# An antibody Fv against the ribonuclease VapC

Target, bacterial ribonuclease VapC: MKHLLDTHVAVWWLTDDRRLTRAHARVLERAERSGTPVGLSAISLWEIAKLVERRRIELDQTIDESLAELEAHPGFAVLPLSARIAVESTRLGARFPSDPVDQIIAATARCHALTLLTVDERIIESGAVAVG

Starting Fv: VH: EVQLQESGPSLVKPSQTLSLTCSVTGDSVSSNGWSWIRKFPGNKLEYMGYIKDDGSTSYHPSLKSRISITRDTSKNQYYLQLNSVTTEDTATYYCASFYKMVWGAGTTVTVSS VL: DIVLTQSPATLSVTPGDSVSLSCRASQSVGTFLHWYQQKSHESPRLLIKYASQLNSGIPSRFSGSGSGTDFTLSINSVETEDFGMYFCQQSRDSPLTFGGGTKLEIK

Modelled complex:
Amino acid sequence: MKHLLDTHVAVWWLTDDRRLTRAHARVLERAERSGTPVGLSAISLWEIAKLVERRRIELDQTIDESLAELEAHPGFAVLPLSARIAVESTRLGARFPSDPVDQIIAATARCHALTLLTVDERIIESGAVAVG
Amino acid sequence: EVQLQESGPSLVKPSQTLSLTCSVTGDSVSSNGWSWIRKFPGNKLEYMGYIKDDGSTSYHPSLKSRISITRDTSKNQYYLQLNSVTTEDTATYYCASFYKMVWGAGTTVTVSS
Amino acid sequence: DIVLTQSPATLSVTPGDSVSLSCRASQSVGTFLHWYQQKSHESPRLLIKYASQLNSGIPSRFSGSGSGTDFTLSINSVETEDFGMYFCQQSRDSPLTFGGGTKLEIK
Repeated sequence: MKHLLDTHVAVWWLTDDRRLTRAHARVLERAERSGTPVGLSAISLWEIAKLVERRRIELDQTIDESLAELEAHPGFAVLPLSARIAVESTRLGARFPSDPVDQIIAATARCHALTLLTVDERIIESGAVAVG
Repeated sequence: EVQLQESGPSLVKPSQTLSLTCSVTGDSVSSNGWSWIRKFPGNKLEYMGYIKDDGSTSYHPSLKSRISITRDTSKNQYYLQLNSVTTEDTATYYCASFYKMVWGAGTTVTVSS
Repeated sequence: DIVLTQSPATLSVTPGDSVSLSCRASQSVGTFLHWYQQKSHESPRLLIKYASQLNSGIPSRFSGSGSGTDFTLSINSVETEDFGMYFCQQSRDSPLTFGGGTKLEIK
């Protein structure tokens, strides 16, 4: 396992959204061909559910069905929050964005030595996590 | 490409308020973070403070009682206000992007009677 | 506040020499350490971000290394345009702080 998805990249991949960059699509296709799972923070499952609740995204099936499929998919490894990740989320530097979901995702990537796939310029420029 | 330009008085009397403007082009003031930094005579640099994209501020503890950093999205500008200046506030003042670490050209302010 | 101590205060060199500038932090800053160059009458220019990442447009003769408390800026084969002040700056904790600087001058 080499990569962790931020929530939006995961949603774009699952929904075949045009906002998924070609660079990220290539990384995900390569991981799929090699049989290497891609990481997803458990907090991203919660964030997807919140986005649906707030009508920020629409899915073809119920949120229950969508998250069950995501957890069952062999291409993903859902990574739980831990004490180590919680502590690490407070050590991302002064320039890291204040959103606690982003902080947990970045800390998950750091603790698992993963490259985060994101398009968020603030996360990219923060220097807190390896980005792809 | 983001560009920053400082403007304001070059001379301020002791006990007055120093007010500086930073004009931003190539980026939106509301979508990024913005800083004020000063360089004293003798080449000492001080990070005075910044305002984040959510409007929250962080100030150097030694300045906290007299500094204010604000922004105006309609003018794409942000501002430094430093109250009760003394001759020790004489410095070159820089605006800078907080996240991108890009600096303006600087403006020299002398505090003198 | 995290104090950054730079050494030496002044470094006199002949063009073509390779040099190293030191920055030491009073407590760990991880990799949240940046290097700036400031030439006379210019604003500071970012050289190295996050300890070792060369900023866009900076010549490859500049490099950075270190983590935690001890950091080094290296200049391989100094050129005459490299004169000026060099500052380290930490961004782990607020307030963000600078080192006192190293003056690089021609021998």

The site comprised the target loop around Ala94 and Arg95, the helical residues Arg122, Glu125 and Ser126, and the adjoining Gly127 and Ala128. Binder residues carry H: (heavy) or L: (light) and are numbered sequentially along each chain; unprefixed residues belong to the target.

All complexes were computer models, and every binding outcome was predicted from them rather than measured. Each variant was made from, and compared with, the parent: the best design up to that point.

## CDR-H3 and the light-chain contacts

H:p.Tyr99Arg, in CDR-H3, was predicted to strengthen binding. The tyrosine had rested against Arg95, whereas the arginine lay along Arg122 and Glu125 and formed a salt bridge with the latter. That charge pairing probably outweighed the loss of L:Tyr50's packing against Glu125. This variant became the parent.

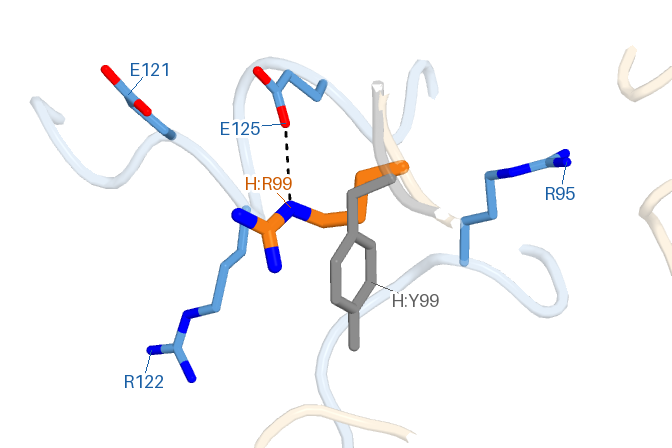
H:p.Tyr99Arg with Arg95, Arg122 and Glu125, showing the old side chain in gray, the new in orange and target residues in blue. Here and below, any dashes link polar atoms that lie close in one sampled model; the text follows the consensus of the predictions, so the two can differ.

The combination H:p.Phe98Leu/H:p.Lys100His/L:p.Tyr50Ile was predicted to be advantageous and was carried forward. H:Leu98 kept its hold on Arg95 but left Ala94, and H:His100 gave up the lysine's salt bridge to Glu125. In CDR-L2, L:Ile50 retained only the Gly127 contact, lacking the hydroxyl that had bonded to the Glu125 and Ser126 backbone. L:His34 and L:Ser91 lost hydrogen bonds to Arg95, but in CDR-H2, H:Lys52 gained one to the Phe96 backbone and H:Asp53 bonded to Ser98. These gains may explain the result, though no single substitution could be credited.

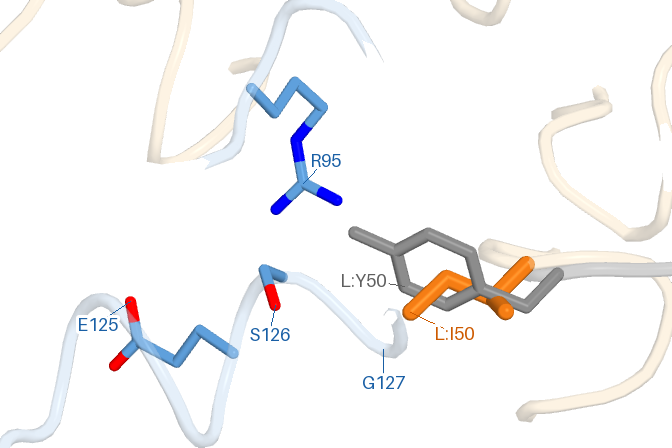
L:p.Tyr50Ile with Glu125, Ser126 and Gly127.

In CDR-L3, L:p.Arg92Lys was predicted to improve binding and joined the parent. The arginine had pressed against Arg91, bringing positive charges together. Lysine, though also positive, only grazed Arg91, Gly93 and Ala94, which probably eased the repulsion.

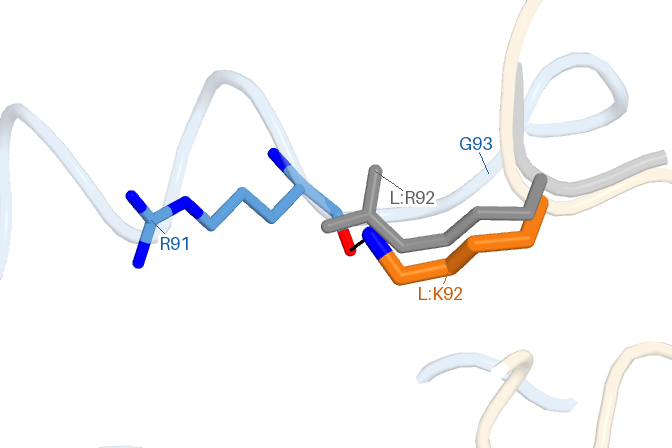
L:p.Arg92Lys with Arg91 and Gly93.

## The heavy chain facing Arg95, Ser98 and Arg122

H:p.Asp53Glu/H:p.Leu98Ala/H:p.Arg99Tyr was predicted to be severely damaging. The original residues had engaged Ser98, Arg95, Arg122 and Glu125. The variant could not be placed reliably on the target, so its contacts offered no explanation.

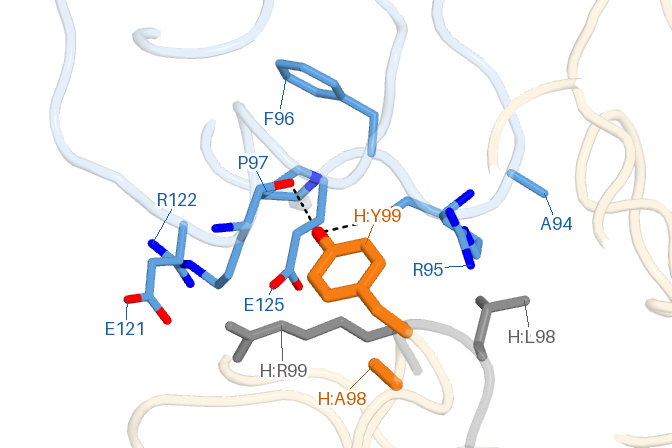
H:p.Leu98Ala/H:p.Arg99Tyr with Ala94, Arg95, Arg122 and Glu125.

Alone, H:p.Arg99Tyr was predicted to weaken binding. The ring lay against Arg95, Phe96, Pro97 and Arg122, but the Glu125 salt bridge and the backbone hydrogen bond to Arg95 disappeared. CDR-H2 also lost contact with Ala94. Neither the broader packing nor a new hydrogen bond from H:His100 to Glu125 appeared to compensate.

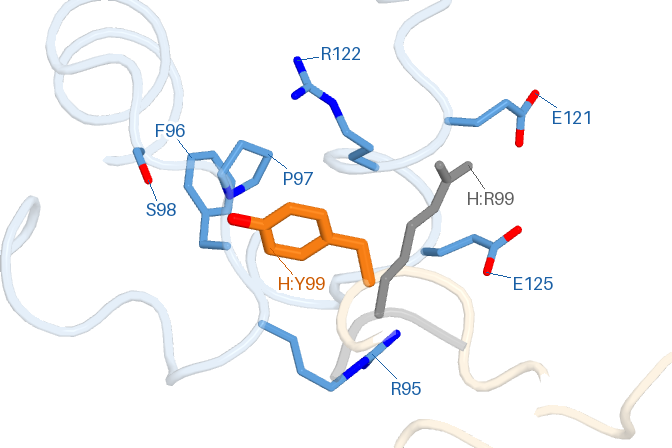
H:p.Arg99Tyr with Arg95, Phe96, Pro97, Arg122 and Glu125.

H:p.Asp53Glu by itself was predicted to be tolerated, with no clear gain, so the parent kept aspartate. The longer acid preserved the hydrogen bonds to Ser98 but lost the salt bridge to Arg122, suggesting that this bridge was dispensable.

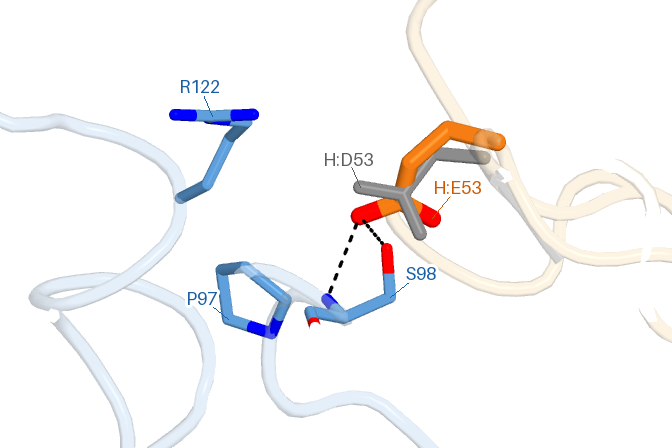
H:p.Asp53Glu with Pro97, Ser98 and Arg122.

## The edges of the site and the Ala94 backbone

Weaker binding was predicted for L:p.Phe32Glu, in CDR-L1. The phenylalanine had covered Leu92, Gly93 and Ala128, whereas glutamate merely brushed Leu92, Gly93 and Arg110. A charged side chain probably suited this nonpolar patch poorly. L:Lys92 also came near the similarly charged Arg110.

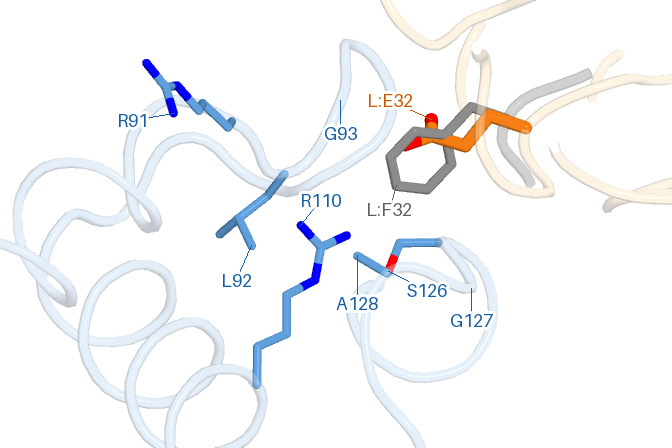
L:p.Phe32Glu with Leu92, Gly93, Arg110 and Ala128.

H:p.Asp53Tyr/L:p.Phe32Leu/L:p.Ile50Tyr was predicted to weaken binding greatly. It removed the acid that bonded to Ser98, shrank the side chain over Leu92 and enlarged the one beside Gly127. No dependable binding arrangement emerged, and the loss could not be assigned to any one change.

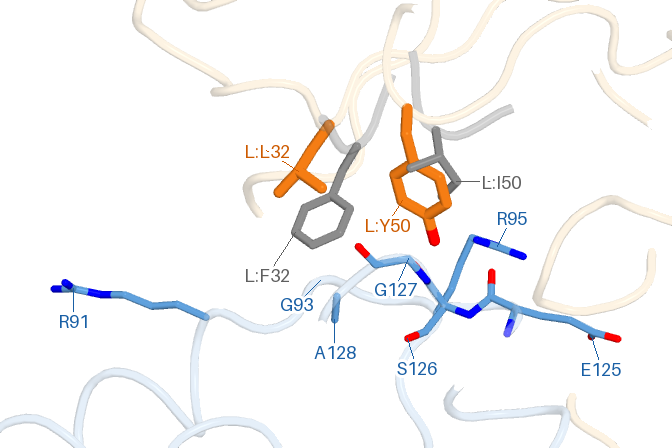
L:p.Phe32Leu/L:p.Ile50Tyr laid onto the parent's pose, with Gly93, Ser126, Gly127 and Ala128.

Predicted binding was essentially unchanged by L:p.Ser91Thr, in CDR-L3, and it was not adopted. Like serine, threonine made a backbone-to-backbone hydrogen bond with Ala94 and lay against Arg95, while H:Leu98 gained contact with Ala94. There appeared to be room for an extra methyl group.

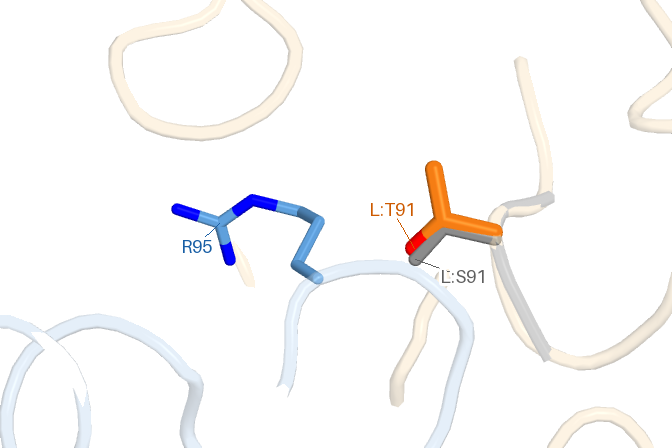
L:p.Ser91Thr with Arg95.

## Around Arg95 and Glu125

H:p.Arg99Lys was predicted to be damaging. Lysine kept the backbone hydrogen bond to Arg95 and the contact with Arg122 but made no salt bridge to Glu125, and H:Tyr50 lost Ala94. Positive charge alone seemed insufficient, perhaps because pairing with Glu125 took arginine's longer reach and broad guanidinium group.

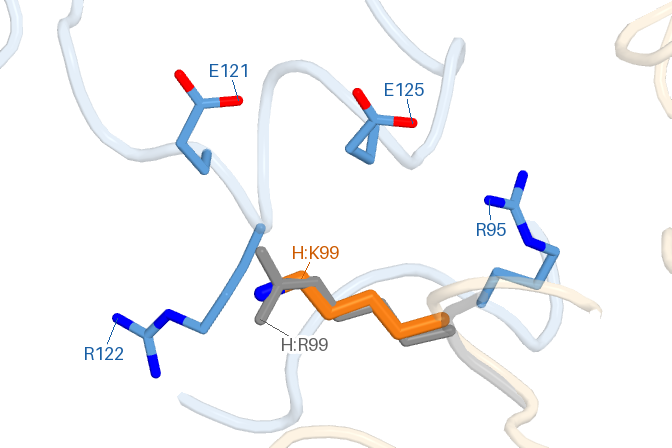
H:p.Arg99Lys with Arg95, Arg122 and Glu125.

A large loss of binding was predicted for L:p.Ser91Lys. The residue's own contacts with Ala94 and Arg95 survived, but the Fv shifted on the target and H:Leu98 no longer rested against Arg95. Given that serine and threonine both fitted, the long, positive side chain may have crowded or repelled Arg95.

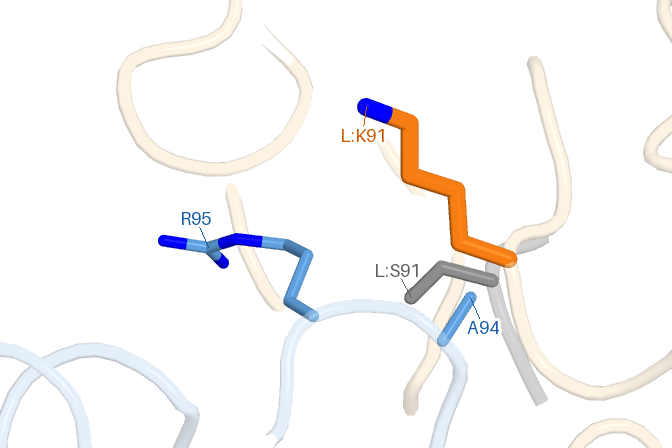
L:p.Ser91Lys with Ala94 and Arg95.

H:p.Arg99His/H:p.Met101Ala/L:p.His34Trp was predicted to be strongly damaging. Besides removing the arginine that paired with Glu125, it truncated a methionine lying against Arg95 and put a bulky ring where L:His34 had lightly touched that same residue. The modeled complex was too uncertain to show which mattered.

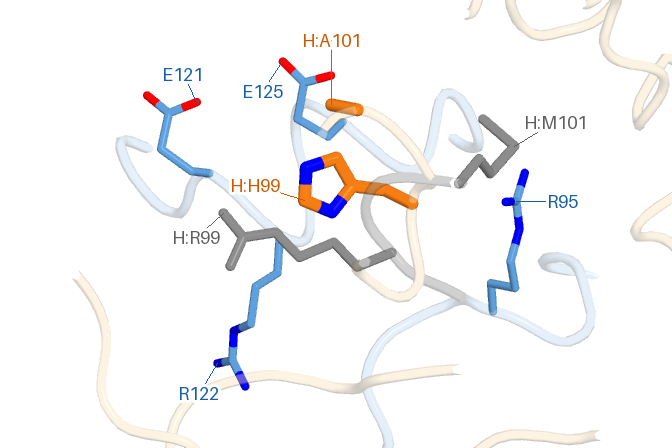
H:p.Arg99His/H:p.Met101Ala with Arg95, Arg122 and Glu125.

Taken singly, H:p.Arg99His was predicted to weaken binding, though less than the combination. Histidine hydrogen-bonded to Arg95 and contacted Arg122, and H:His100 gained contacts with Glu121, Arg122 and Glu125. However, the salt bridge vanished, and H:Tyr50, H:Lys52 and L:Leu96 all lost Ala94. As with tyrosine and lysine, giving up the bridge coincided with a looser hold on Ala94, and both probably contributed.

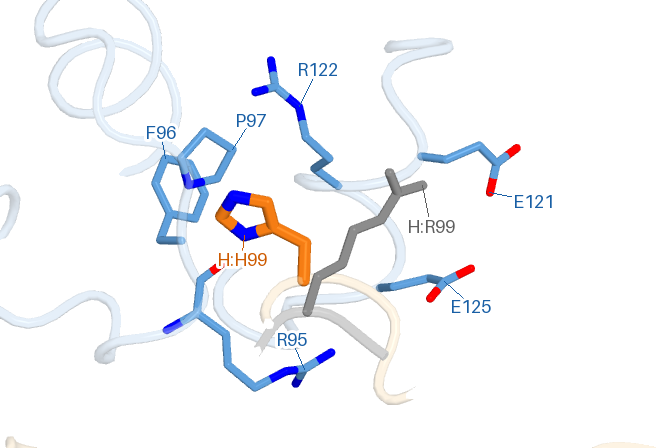
H:p.Arg99His with Arg95, Glu121, Arg122 and Glu125.

## CDR-H1, CDR-H3 and the rim near Gly127

In CDR-H1, H:p.Ser31Pro was predicted to weaken binding sharply. The serine had only skimmed Arg122, yet the variant yielded no trustworthy complex. The contacts did not explain this, although proline restricts the backbone and may have distorted the loop.

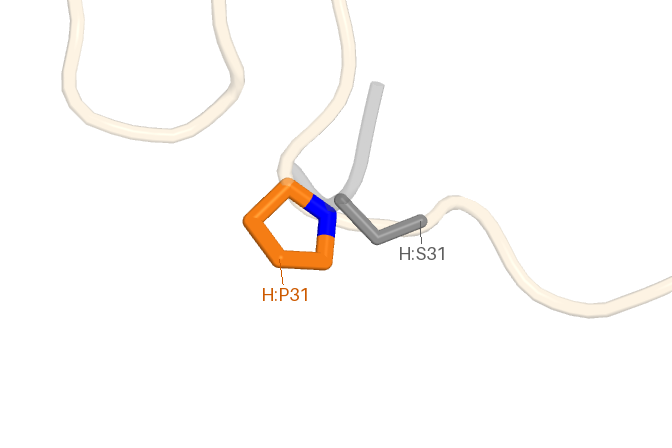
H:p.Ser31Pro laid onto the parent's pose, with no target residue close enough to be drawn.

H:p.Leu98Phe/L:p.Thr31Asn/L:p.Ile50Leu was predicted to be highly damaging. Locally, little changed: H:Phe98 held Arg95 as leucine had, L:Asn31 remained at the fringe of Gly127, and L:Leu50 touched Ser126 as well as Gly127. Elsewhere, H:Tyr50 and L:Leu96 lost Ala94, and H:Asp53 stopped packing against Ser98. These losses suggested poorer seating on the loop, without fully explaining the size of the drop or singling out a substitution.

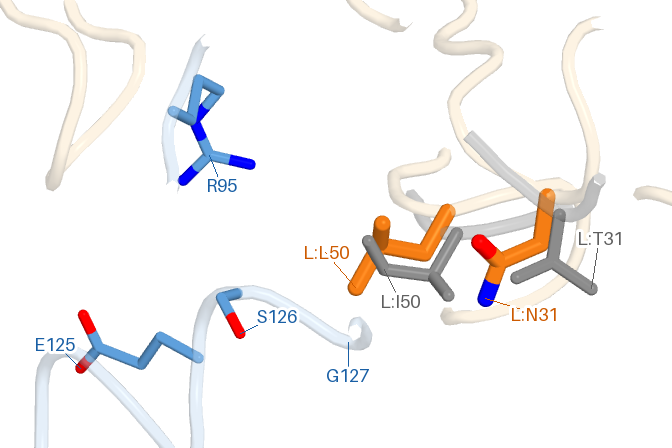
L:p.Thr31Asn/L:p.Ile50Leu with Ser126 and Gly127.

The prediction for H:p.Leu98Val was weaker binding. Valine preserved the backbone hydrogen bond and packing with Arg95, but H:Tyr50 lost Ala94, and H:Lys52 lost its bonds to the Ala94 and Phe96 backbone. The shorter, beta-branched side chain may have changed how the target loop met CDR-H2.

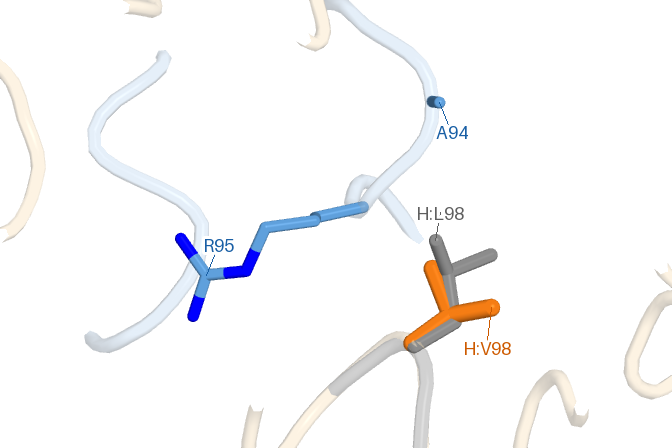
H:p.Leu98Val with Ala94 and Arg95.

H:p.Asp53Glu/H:p.Arg99Tyr/L:p.Ile50Tyr was predicted to weaken binding substantially. H:Glu53 kept the Ser98 hydrogen bonds and, this time, the Arg122 salt bridge. L:Tyr50 regained its bonds to the Glu125 and Ser126 backbone. H:Tyr99 again traded the Glu125 bridge and Arg95 backbone bond for ring packing, and H:Tyr50 lost Ala94. The arginine's removal probably accounted for part of the loss, but the contacts did not explain the rest.

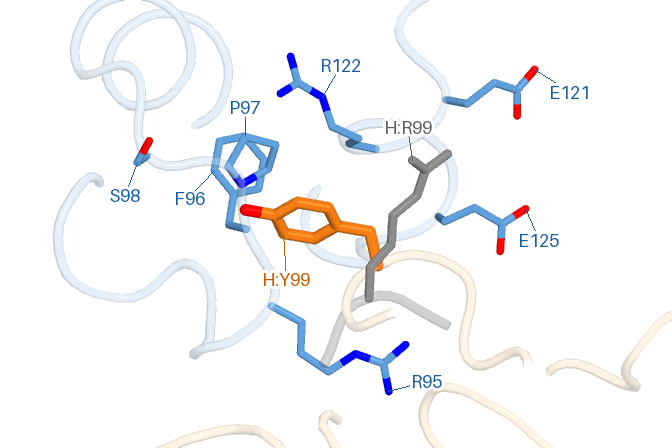
H:p.Arg99Tyr with Arg95, Phe96, Pro97, Arg122 and Glu125.

## The resulting Fv

The best design carried H:p.Phe98Leu/H:p.Tyr99Arg/H:p.Lys100His/L:p.Tyr50Ile/L:p.Arg92Lys. It was predicted to bind far more strongly than the starting Fv, and its interface was modeled with confidence.

Final Fv: VH: EVQLQESGPSLVKPSQTLSLTCSVTGDSVSSNGWSWIRKFPGNKLEYMGYIKDDGSTSYHPSLKSRISITRDTSKNQYYLQLNSVTTEDTATYYCASLRHMVWGAGTTVTVSS VL: DIVLTQSPATLSVTPGDSVSLSCRASQSVGTFLHWYQQKSHESPRLLIKIASQLNSGIPSRFSGSGSGTDFTLSINSVETEDFGMYFCQQSKDSPLTFGGGTKLEIK

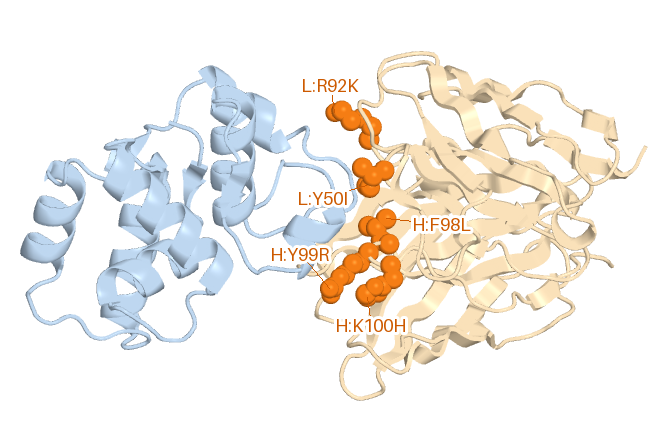
The final complex, with the target in pale blue, the binder in pale orange and side chains differing from the start as orange spheres.

## What the VapC site favored

The predictions favored a close hold on the loop from Ala94 to Ser98, together with arginine at H:99 to pair with Glu125. Around Arg95, they favored leucine over valine at H:98, alongside H:Met101, and a small serine or threonine at L:91, whose backbone bonded to Ala94. H:Tyr50, H:Lys52 and L:Leu96 completed the hold on Ala94, which loosened in many variants with weaker predicted binding.

At the edges, either aspartate or glutamate at H:53 served to hydrogen-bond with Ser98. Phenylalanine at L:32 suited the nonpolar patch of Leu92, Gly93 and Ala128, and lysine at L:92 was preferred to arginine beside Arg91. Isoleucine at L:50 lay against Gly127, but neither it nor H:His100 was tested in isolation.

The predictions argued against tyrosine, lysine or histidine at H:99, lysine at L:91, glutamate at L:32 and proline at H:31.